Side-chain edits in an antibody Fv designed against 5-formyltetrahydrofolate cyclo-ligase

The target is 5-formyltetrahydrofolate cyclo-ligase from Acetobacteraceae: MAAPQISDLDLLKKDLRLKMAQLRQAASPDDEAALRKFLLKEILARPAHRIAAVWPLAGEVDLRPLCHALSASGRQVLLPETTPKGSPLIFRRWTPAGIMTAGRFGTSHPEGEIDIPDLVLVPFLAFDASGYRLGYGGGYYDRTLAMLDVPAIGFGFAGQQVERVPRGPYDIPIPAIVTERGIIRTDPSKITMKD

The starting Fv, with VH and VL each numbered sequentially, is the first template: VH: EVQLVESGGGLVQPGGSLRLSCAASGFTISNFKMHWVRQAPGKGLEWVASINARFDRTSYADSVKGRFTISADTSKNTAYLQMNSLRAEDTAVYYCARIYLSKDELIFAFAYWGQGTLVTVSS VL: DIQMTQSPSSLSASVGDRVTITCRASQSDTDWLAWYQQKPGKAPKLLIYSADTLLSGVPSRFSGSRSGTDFTLTISSLQPEDFATYYCQQYVYKYYTFGQGTKVEIK

A model of the two together, with the target as the first chain:
């Protein structure tokens, strides 16, 4: 069976984004704190030194306390700088004392030097048990993961799980997803992608 | 500064094997993906394989899957391409390559290339 | 599979000429395209990345542009050192695809 046409896949993704917006979950402070705690635990269990985290936009999970904890643990936190449409993200070093600069599409990024992460935290609107994610529509993280070929952890709330995320041949599944309820490992058969 | 030096090319019969090396200096290969790109005589460039040595994550062009294996020895700062079941169409100059990174710029294109090593597959 | 169709395969030009080389991508979901110059017996040199961004140290007579799935390399006034073969290159989801090359020769 042939893969869906690109316009068909785009429509399925748009429909799911609309559905997830209508099912918006108001996370409690306790849920956000639990999510950050499980993320920190999982990150510190890995050999990664340069962690690409996320600076929250309005309504997004606030990972800033996690960024501070990672920095205090001796890890280098990197934050994304949004690039022109169609490009992978670039990442800049962040420190607690550093200055944040306005970027594309209302985002912010630090002034620090560009570096390459060895672990990427990936936000999403929805995810499924196979490790596929629905992002915000730019395709930035799929391009970035394909280019860097480094480990990734998806993060979000358990209520963002759906039965199946629409995907094409170039969408990259993630082997680990952390929620406020703990870590979900999506498929042991993907060992060759990570091991 | 950054240097890539390929070696291990030579003449080999069809069905034979060769192992190519890419010795890197001026950077640590565990911090960058390493790539092999080949060029048949009088022909264009063809990407062959890539490795993130730190995580042992590899990818291959369809033309070489199952026959070629990319690997790295981080203690020697060297990437390798093991080529098995060689065919006449594998005859090429083999280059290793890396992307560009500075404090102000990250370029996801091959800014660093070695001099290449020639592999000839013929009877 | 991603394919790049580069044209022309060769061209003859004189010093001072304006030269245009085109690559067409089989897919259009990224601005991510690079241009390389290669002289006989040498490794390729990167000239342009992200379709239109000139690598530092590359002469300003080189430029790149995009229109839909068509990418163009332009040399505004050809110099003796520009006689070479030029390749475009795109990557999509772990695959790196080169165009077939355009040989620029002295007329």
């Amino acid at each position: 069976m042939a893969a869906p046409q690109i316009s068909d896949l785009d429509l399925l993704k748009k429909d799911l984004r609309l559905k997830m917006a209508q099912l918006r979950q108001a996370a409690s402070p306790d849920d956000e704190a639990a999510l950050r705690k499980f993320l920190l635990k999982e990150i510190l269990a890995r050999p990664a030194h340069r962690i690409a985290a996320v600076w929250p936009l309005a309504g997004e999970v606030d990972l800033r306390p996690l960024c501070h904890a990672l920095s205090a643990s001796g890890r280098q936190v990197l934050l994304p700088e949004t690039t022109p449409k169609g490009s992978p993200l670039i990442f800049r070093r962040w420190t607690p004392a550093g200055i944040m600069t306005a970027g594309r599409f209302g985002t912010s990024h630090p002034e620090g030097e560009i570096d390459i992460p060895d672990l990427v935290l990936v936000p999403f609107l929805a995810f499924d048990a196979s490790g596929y994610r629905l992002g915000y529509g730019g395709g930035y993280y799929d391009r970035t993961l394909a280019m860097l070929d480094v480990p990734a952890i998806g993060f979000g709330f358990a209520g963002q799980q759906v039965e199946r995320v629409p995907r094409g041949p170039y969408d990259i599944p993630i082997p680990a997803i952390v929620t406020e309820r703990g870590i979900i490992r999506t498929d042991p058969s993907k060992i060759t992608m990570k091991d | 500064e950054v240097q890539l030096v390929e070696s291990g090319g030579g003449l080999v019969q069809p069905g034979g094997s060769l192992r190519l090396s890419c010795a890197a200096s001026g950077f640590t290969i565990s911090n960058f993906k390493m790539h092999w790109v080949r060029q048949a005589p009088g022909k264009g460039l063809e990407w062959v394989a890539s490795i993130n040595a730190r995580f042992d994550r590899t990818s291959y062009a369809d033309s070489v899957k199952g026959r070629f294996t990319i690997s790295a020895d981080t203690s020697k700062n060297t990437a390798y391409l093991q080529m098995n079941s060689l065919r006449a169409e594998d005859t090429a100059v083999y280059y290793c390559a890396r992307i560009y990174l500075s404090k102000d710029e990250l370029i996801f294109a091959f800014a660093y290339w070695g001099q290449g090593t020639l592999v000839t597959v013929s009877s | 599979d991603i394919q790049m169709t580069q044209s022309p395969s060769s061209l003859s030009a004189s010093v001072g000429d304006r030269v245009t080389i085109t690559c067409r991508a089989s897919q259009s979901d990224t601005d991510w395209l690079a241009w390389y110059q290669q002289k006989p017996g040498k490794a390729p040199k990167l000239l342009i990345y992200s379709a239109d961004t000139l690598l530092s140290g590359v002469p300003s007579r080189f430029s790149g542009s995009r229109s839909g799935t068509d990418f163009t390399l332009t040399i505004s006034s050809l110099q003796p050192e520009d006689f070479a073969t030029y390749y475009c290159q795109q990557y999509v989801y772990k695959y790196y695809t080169f165009g077939q090359g355009t040989k620029v020769e002295i007329k």

All structures and binding changes are computed rather than measured, and reflect how a model rates each variant's interface.

Design 1 combines VH D104I and VL Y93R, both in CDR3 loops. VH D104 only grazes target I114, whereas VL Y93 packs against target D142, A146 and Y170. The pair is predicted to destabilize the complex severely, and no reliable pose emerges. Lost aromatic packing is a plausible cause, although the edits cannot be separated.

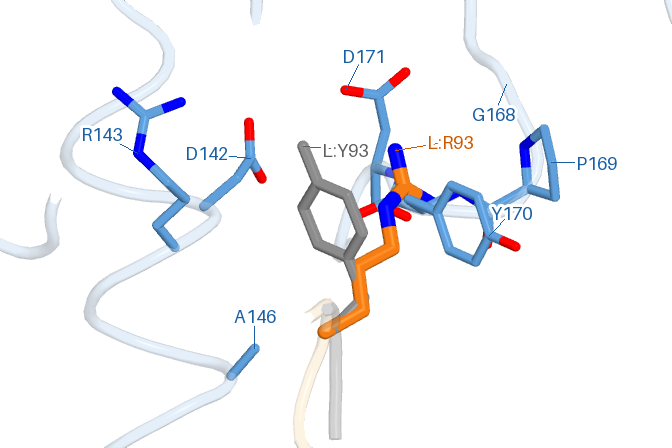
VL Y93R overlaid on the template's pose near target D142, R143, A146 and Y170, with the old side chain gray, the new one orange and target residues blue. The close-ups each come from a single predicted structure, whose polar contacts are dashed; the discussion ignores those that don't recur across predictions.

Design 2 carries VH R57P in CDR-H2, where the arginine lies along target D149, V150 and P151 and hydrogen-bonds to the V150 backbone. This edit is predicted to be strongly deleterious, leaving the binding mode uncertain. Proline lacks arginine's reach and hydrogen-bond donors, and may also distort the loop.

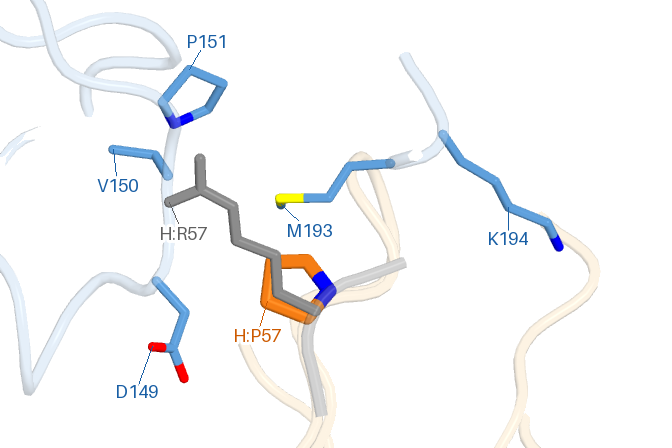
VH R57P beside target D149, V150 and P151.

Design 3 pairs VH K33N with VL D31A, both in CDR1 loops. VH K33 hydrogen-bonds to the backbone of target M147, packs on L148 and D149, and forms a salt bridge with D149. VL D31 brushes target K85 and G86. A large destabilization is predicted, with no dependable pose. A short, neutral asparagine cannot preserve the salt bridge, but the VL edit may also contribute.

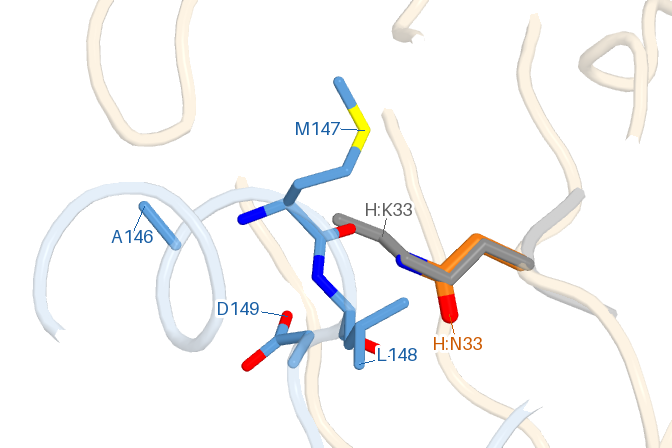
VH K33N overlaid on the template's pose near target M147, L148 and D149.

Design 4 makes VH N52D and VH D56N in CDR-H2. N52 hydrogen-bonds to the backbone of target L148 and D149, while D56 has no persistent contact. Together the edits are predicted to be highly deleterious, and the Fv cannot be placed with confidence. Aspartate at VH 52 may be responsible, since it removes an amide donor and brings negative charge toward target D149.

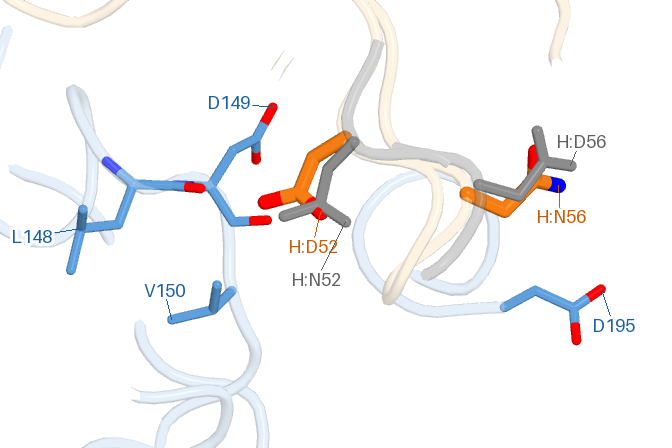
VH N52D and D56N overlaid on the template's pose near target L148, D149 and V150.

Design 5 introduces VL D31V alone, replacing the aspartate at the fringe of target K85 and G86. It is predicted to destabilize the complex sharply and yields no trustworthy pose. Such slight original contacts do not explain so large an effect.

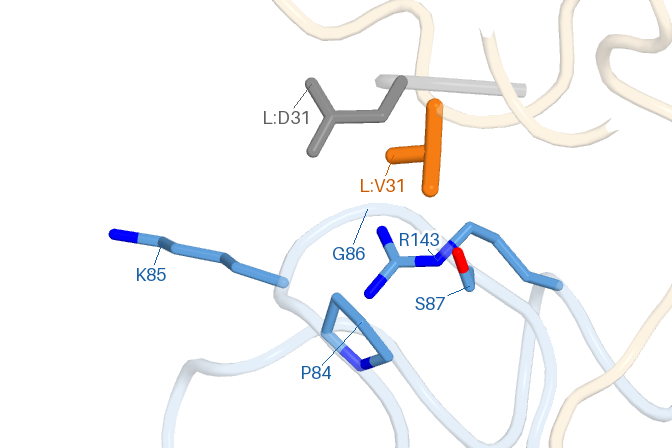
VL D31V overlaid on the template's pose near target K85, G86 and S87.

Design 6 puts a small polar residue at the same lightly touching position, through VL D31S. The prediction is strongly deleterious, again without a settled pose. Hydrophobicity alone therefore cannot account for the valine result, and this template may depend on D31 in a way its contacts do not reveal.

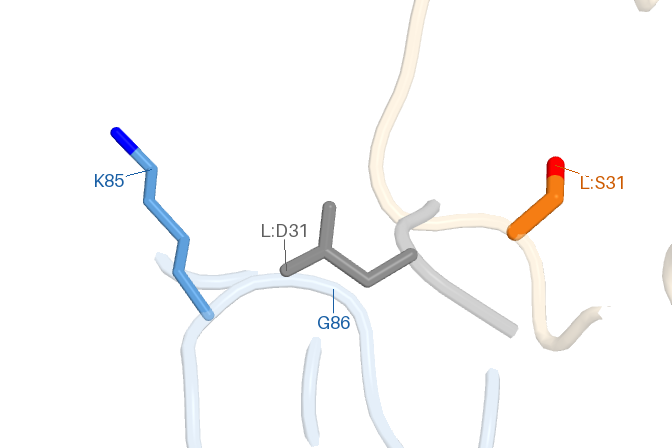
VL D31S overlaid on the template's pose near target K85 and G86.

Design 7 combines VH D104T with VL Q27L in CDR-L1. The original residues only skim target I114 and Y170, respectively. The combination is predicted to be beneficial and becomes the template. VH T104 lightly touches target R92 and I114, and VL L27 makes no steady contact. Elsewhere, VH K103 gains a salt bridge with target E113, while VL K94 loses its own with target D149. Removing the neighboring acid may free VH K103 to pair with the target, though neither edit is tested alone.

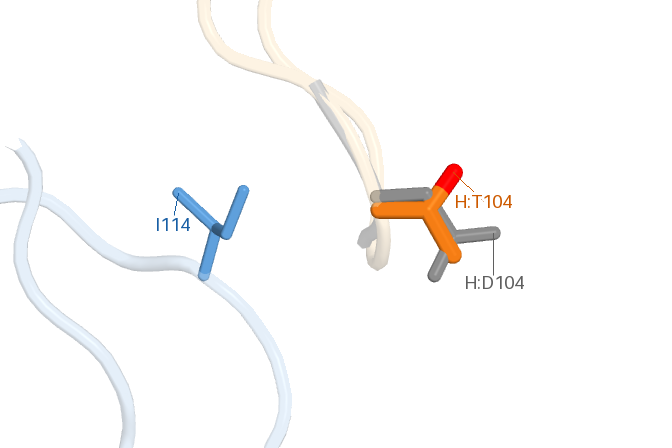
VH D104T beside target I114.

Design 8 applies VH K33R and VH R57E to the basic residues flanking target D149, which also hydrogen-bond to the backbone of target M147 and V150, respectively. The edits are predicted to destabilize the complex greatly, and no convincing pose remains. Glutamate would plausibly repel target D149, and arginine may fit the lysine's site poorly despite keeping its charge.

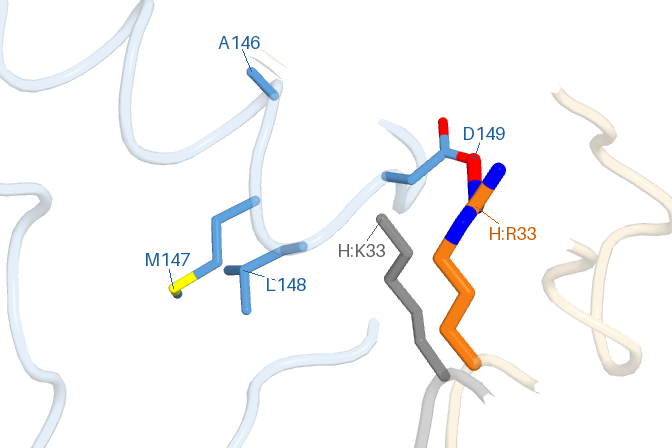
VH K33R beside target M147, L148 and D149.

Design 9 carries VH F108Y in CDR-H3 and VL D31N. VH F108 packs against target P88, I90 and M147, while VL D31 has no stable contact in this template. The pair is predicted to stabilize the complex, and both edits are carried forward. VH Y108 packs on target P88, M147 and L148 and hydrogen-bonds to the L89 backbone, while VL N31 just reaches target G86. The tyrosine probably helps by adding a polar anchor to a ring already suited to this hydrophobic patch, but its share is not isolated.

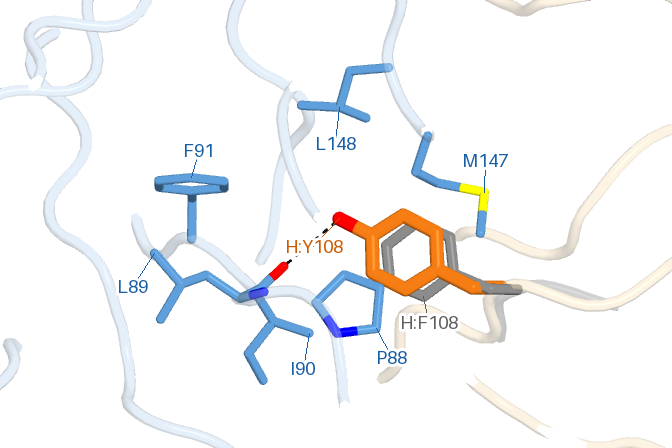
VH F108Y among target P88, L89, I90, M147 and L148.

Design 10 makes the single edit VL W32E in CDR-L1, where tryptophan rests on target P88. It is predicted to be beneficial and gives the next template. Glutamate retains contact with target P88, and both packs on and hydrogen-bonds to S87. Packing also appears between VH L101 and target D115, VL Y93 and target R143, and VL Y96 and target M147. Meanwhile VL Y91 loses its hydrogen bonds to the backbone of target A146 and M147, and its packing on A146. A smaller, polar residue seems to suit the serine-bearing loop and may let the Fv settle differently.

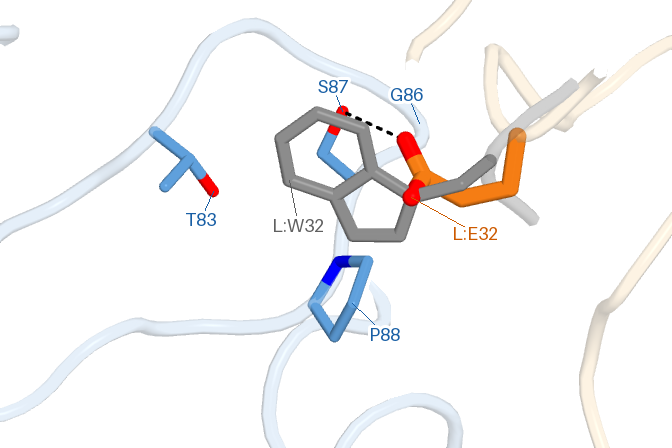
VL W32E beside target G86, S87 and P88.

Design 11 joins VH E105H in CDR-H3 with VL Y91M in CDR-L3. VH E105 grazes target I114, and VL Y91 packs on target M147. The predicted effect is neutral, so the template stands. Both replacements keep those contacts, suggesting that methionine supplies adequate nonpolar packing. VL N31 gains a hydrogen bond to target S87, while VL D29 loses a salt bridge with target R143.

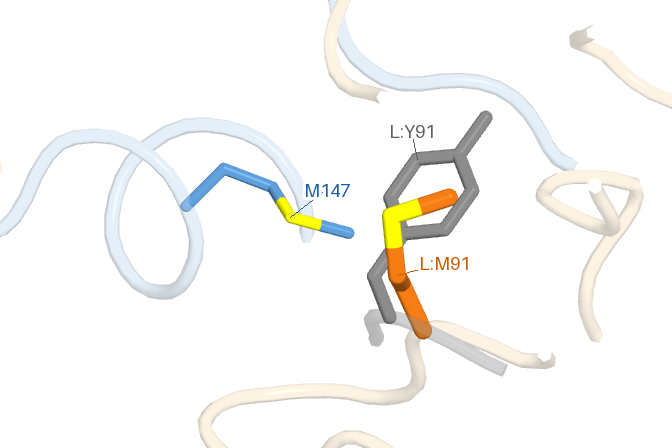
VL Y91M against target M147.

Design 12 comprises VL N31S and VL Y95T. N31 now packs on target G86 and shares a backbone-to-backbone hydrogen bond with it, while Y95, in CDR-L3, packs on target Y170. The pair is predicted to leave stability essentially unchanged and is not retained. VL S31 hydrogen-bonds to target S87, VL T95 has no lasting contact, and the bridge from VL D29 to target R143 disappears. The new bond may offset these losses. The contrast with design 6 suggests that tolerance of serine depends on the surrounding residues.

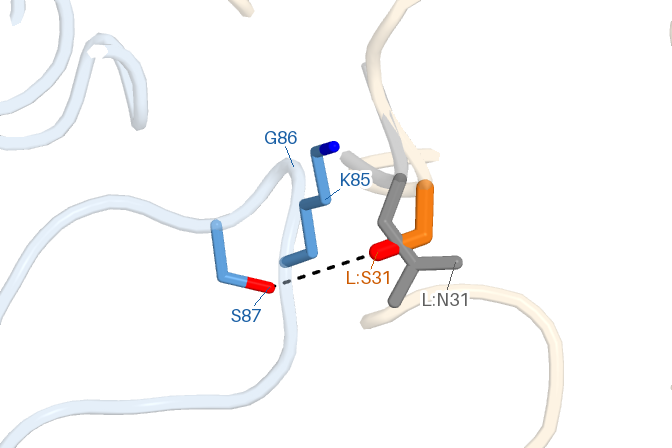
VL N31S beside target K85, G86 and S87.

Design 13 tests VH S102T in CDR-H3 with VL Y93E. VH S102 lies at the edge of target I114, and VL Y93 packs on target D142, R143 and Y170. These edits are predicted to destabilize the complex and are dropped. VH T102 keeps the marginal contact, but VL E93 touches only target Y170. VL N31 and Y91 gain hydrogen bonds, whereas VH R57, VH L101 and VL Y96 lose some packing. As in design 1, the missing ring is the likelier cause, here perhaps compounded by repulsion from target D142.

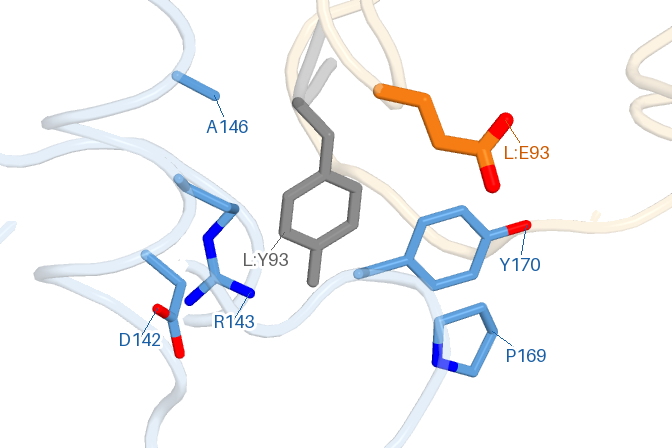
VL Y93E near target D142, R143 and Y170.

Design 14 combines VH T104Q with VL T30Y in CDR-L1. VH T104 skims target I114, and VL T30 hydrogen-bonds to the backbone of target G86. The result is predicted to be neutral, and the template is kept. VH Q104 remains peripheral, while VL Y30 gives up that bond to pack on target R143. VL N31 gains a hydrogen bond to target S87 as VL D29 loses one to target R143. With packing also shifting elsewhere, gains and losses appear to balance.

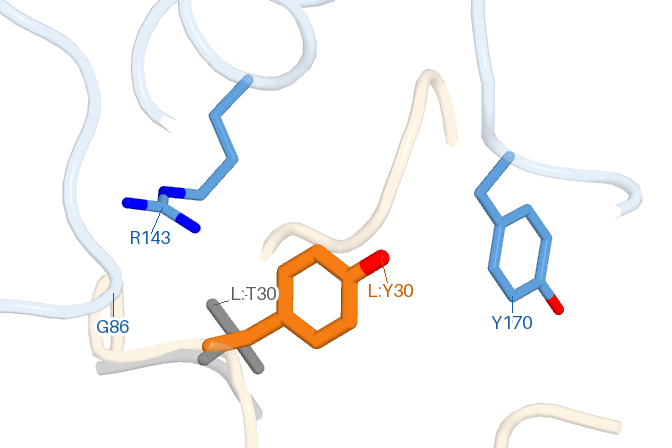
VL T30Y near target G86, R143 and Y170.

The best overall is design 10, carrying VH D104T and F108Y with VL Q27L, D31N and W32E. It has a confidently modelled interface and is predicted to stabilize the complex greatly relative to the start.

Its sequence is: VH: EVQLVESGGGLVQPGGSLRLSCAASGFTISNFKMHWVRQAPGKGLEWVASINARFDRTSYADSVKGRFTISADTSKNTAYLQMNSLRAEDTAVYYCARIYLSKTELIYAFAYWGQGTLVTVSS VL: DIQMTQSPSSLSASVGDRVTITCRASLSDTNELAWYQQKPGKAPKLLIYSADTLLSGVPSRFSGSRSGTDFTLTISSLQPEDFATYYCQQYVYKYYTFGQGTKVEIK

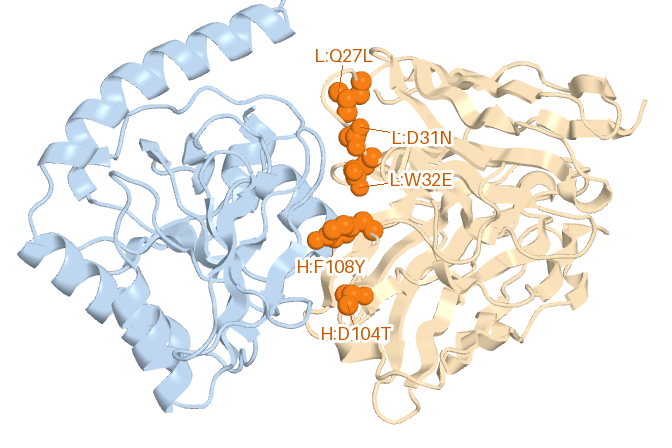
The whole final complex, with the target pale blue, the Fv pale orange and side chains that differ from the start as orange spheres.

For this target, the predictions favor hydrogen-bond donors and positive charge along M147 to P151, supplied by VH K33, N52 and R57, with VH R54 and K103 pairing with target D118 and E113. Nonpolar VH F32, L101 and L106 cover target I116, and VH F55 covers target V150 and P151. The models prefer a tyrosine at VH 108 between target P88 and M147, an aromatic ring at VL 93 against target D142, R143 and Y170, and polar residues, notably VL E32, along target G86 to P88. VL 30, 91 and 95 and VH 105 appear more permissive, as does VH 104 among neutral polar residues. The predictions argue against acids facing target D149, proline at VH 57, replacing VH K33 and charged residues at VL 93, although only the proline was tested alone. VL 31 calls for caution, since even small edits there can be strongly deleterious in the models.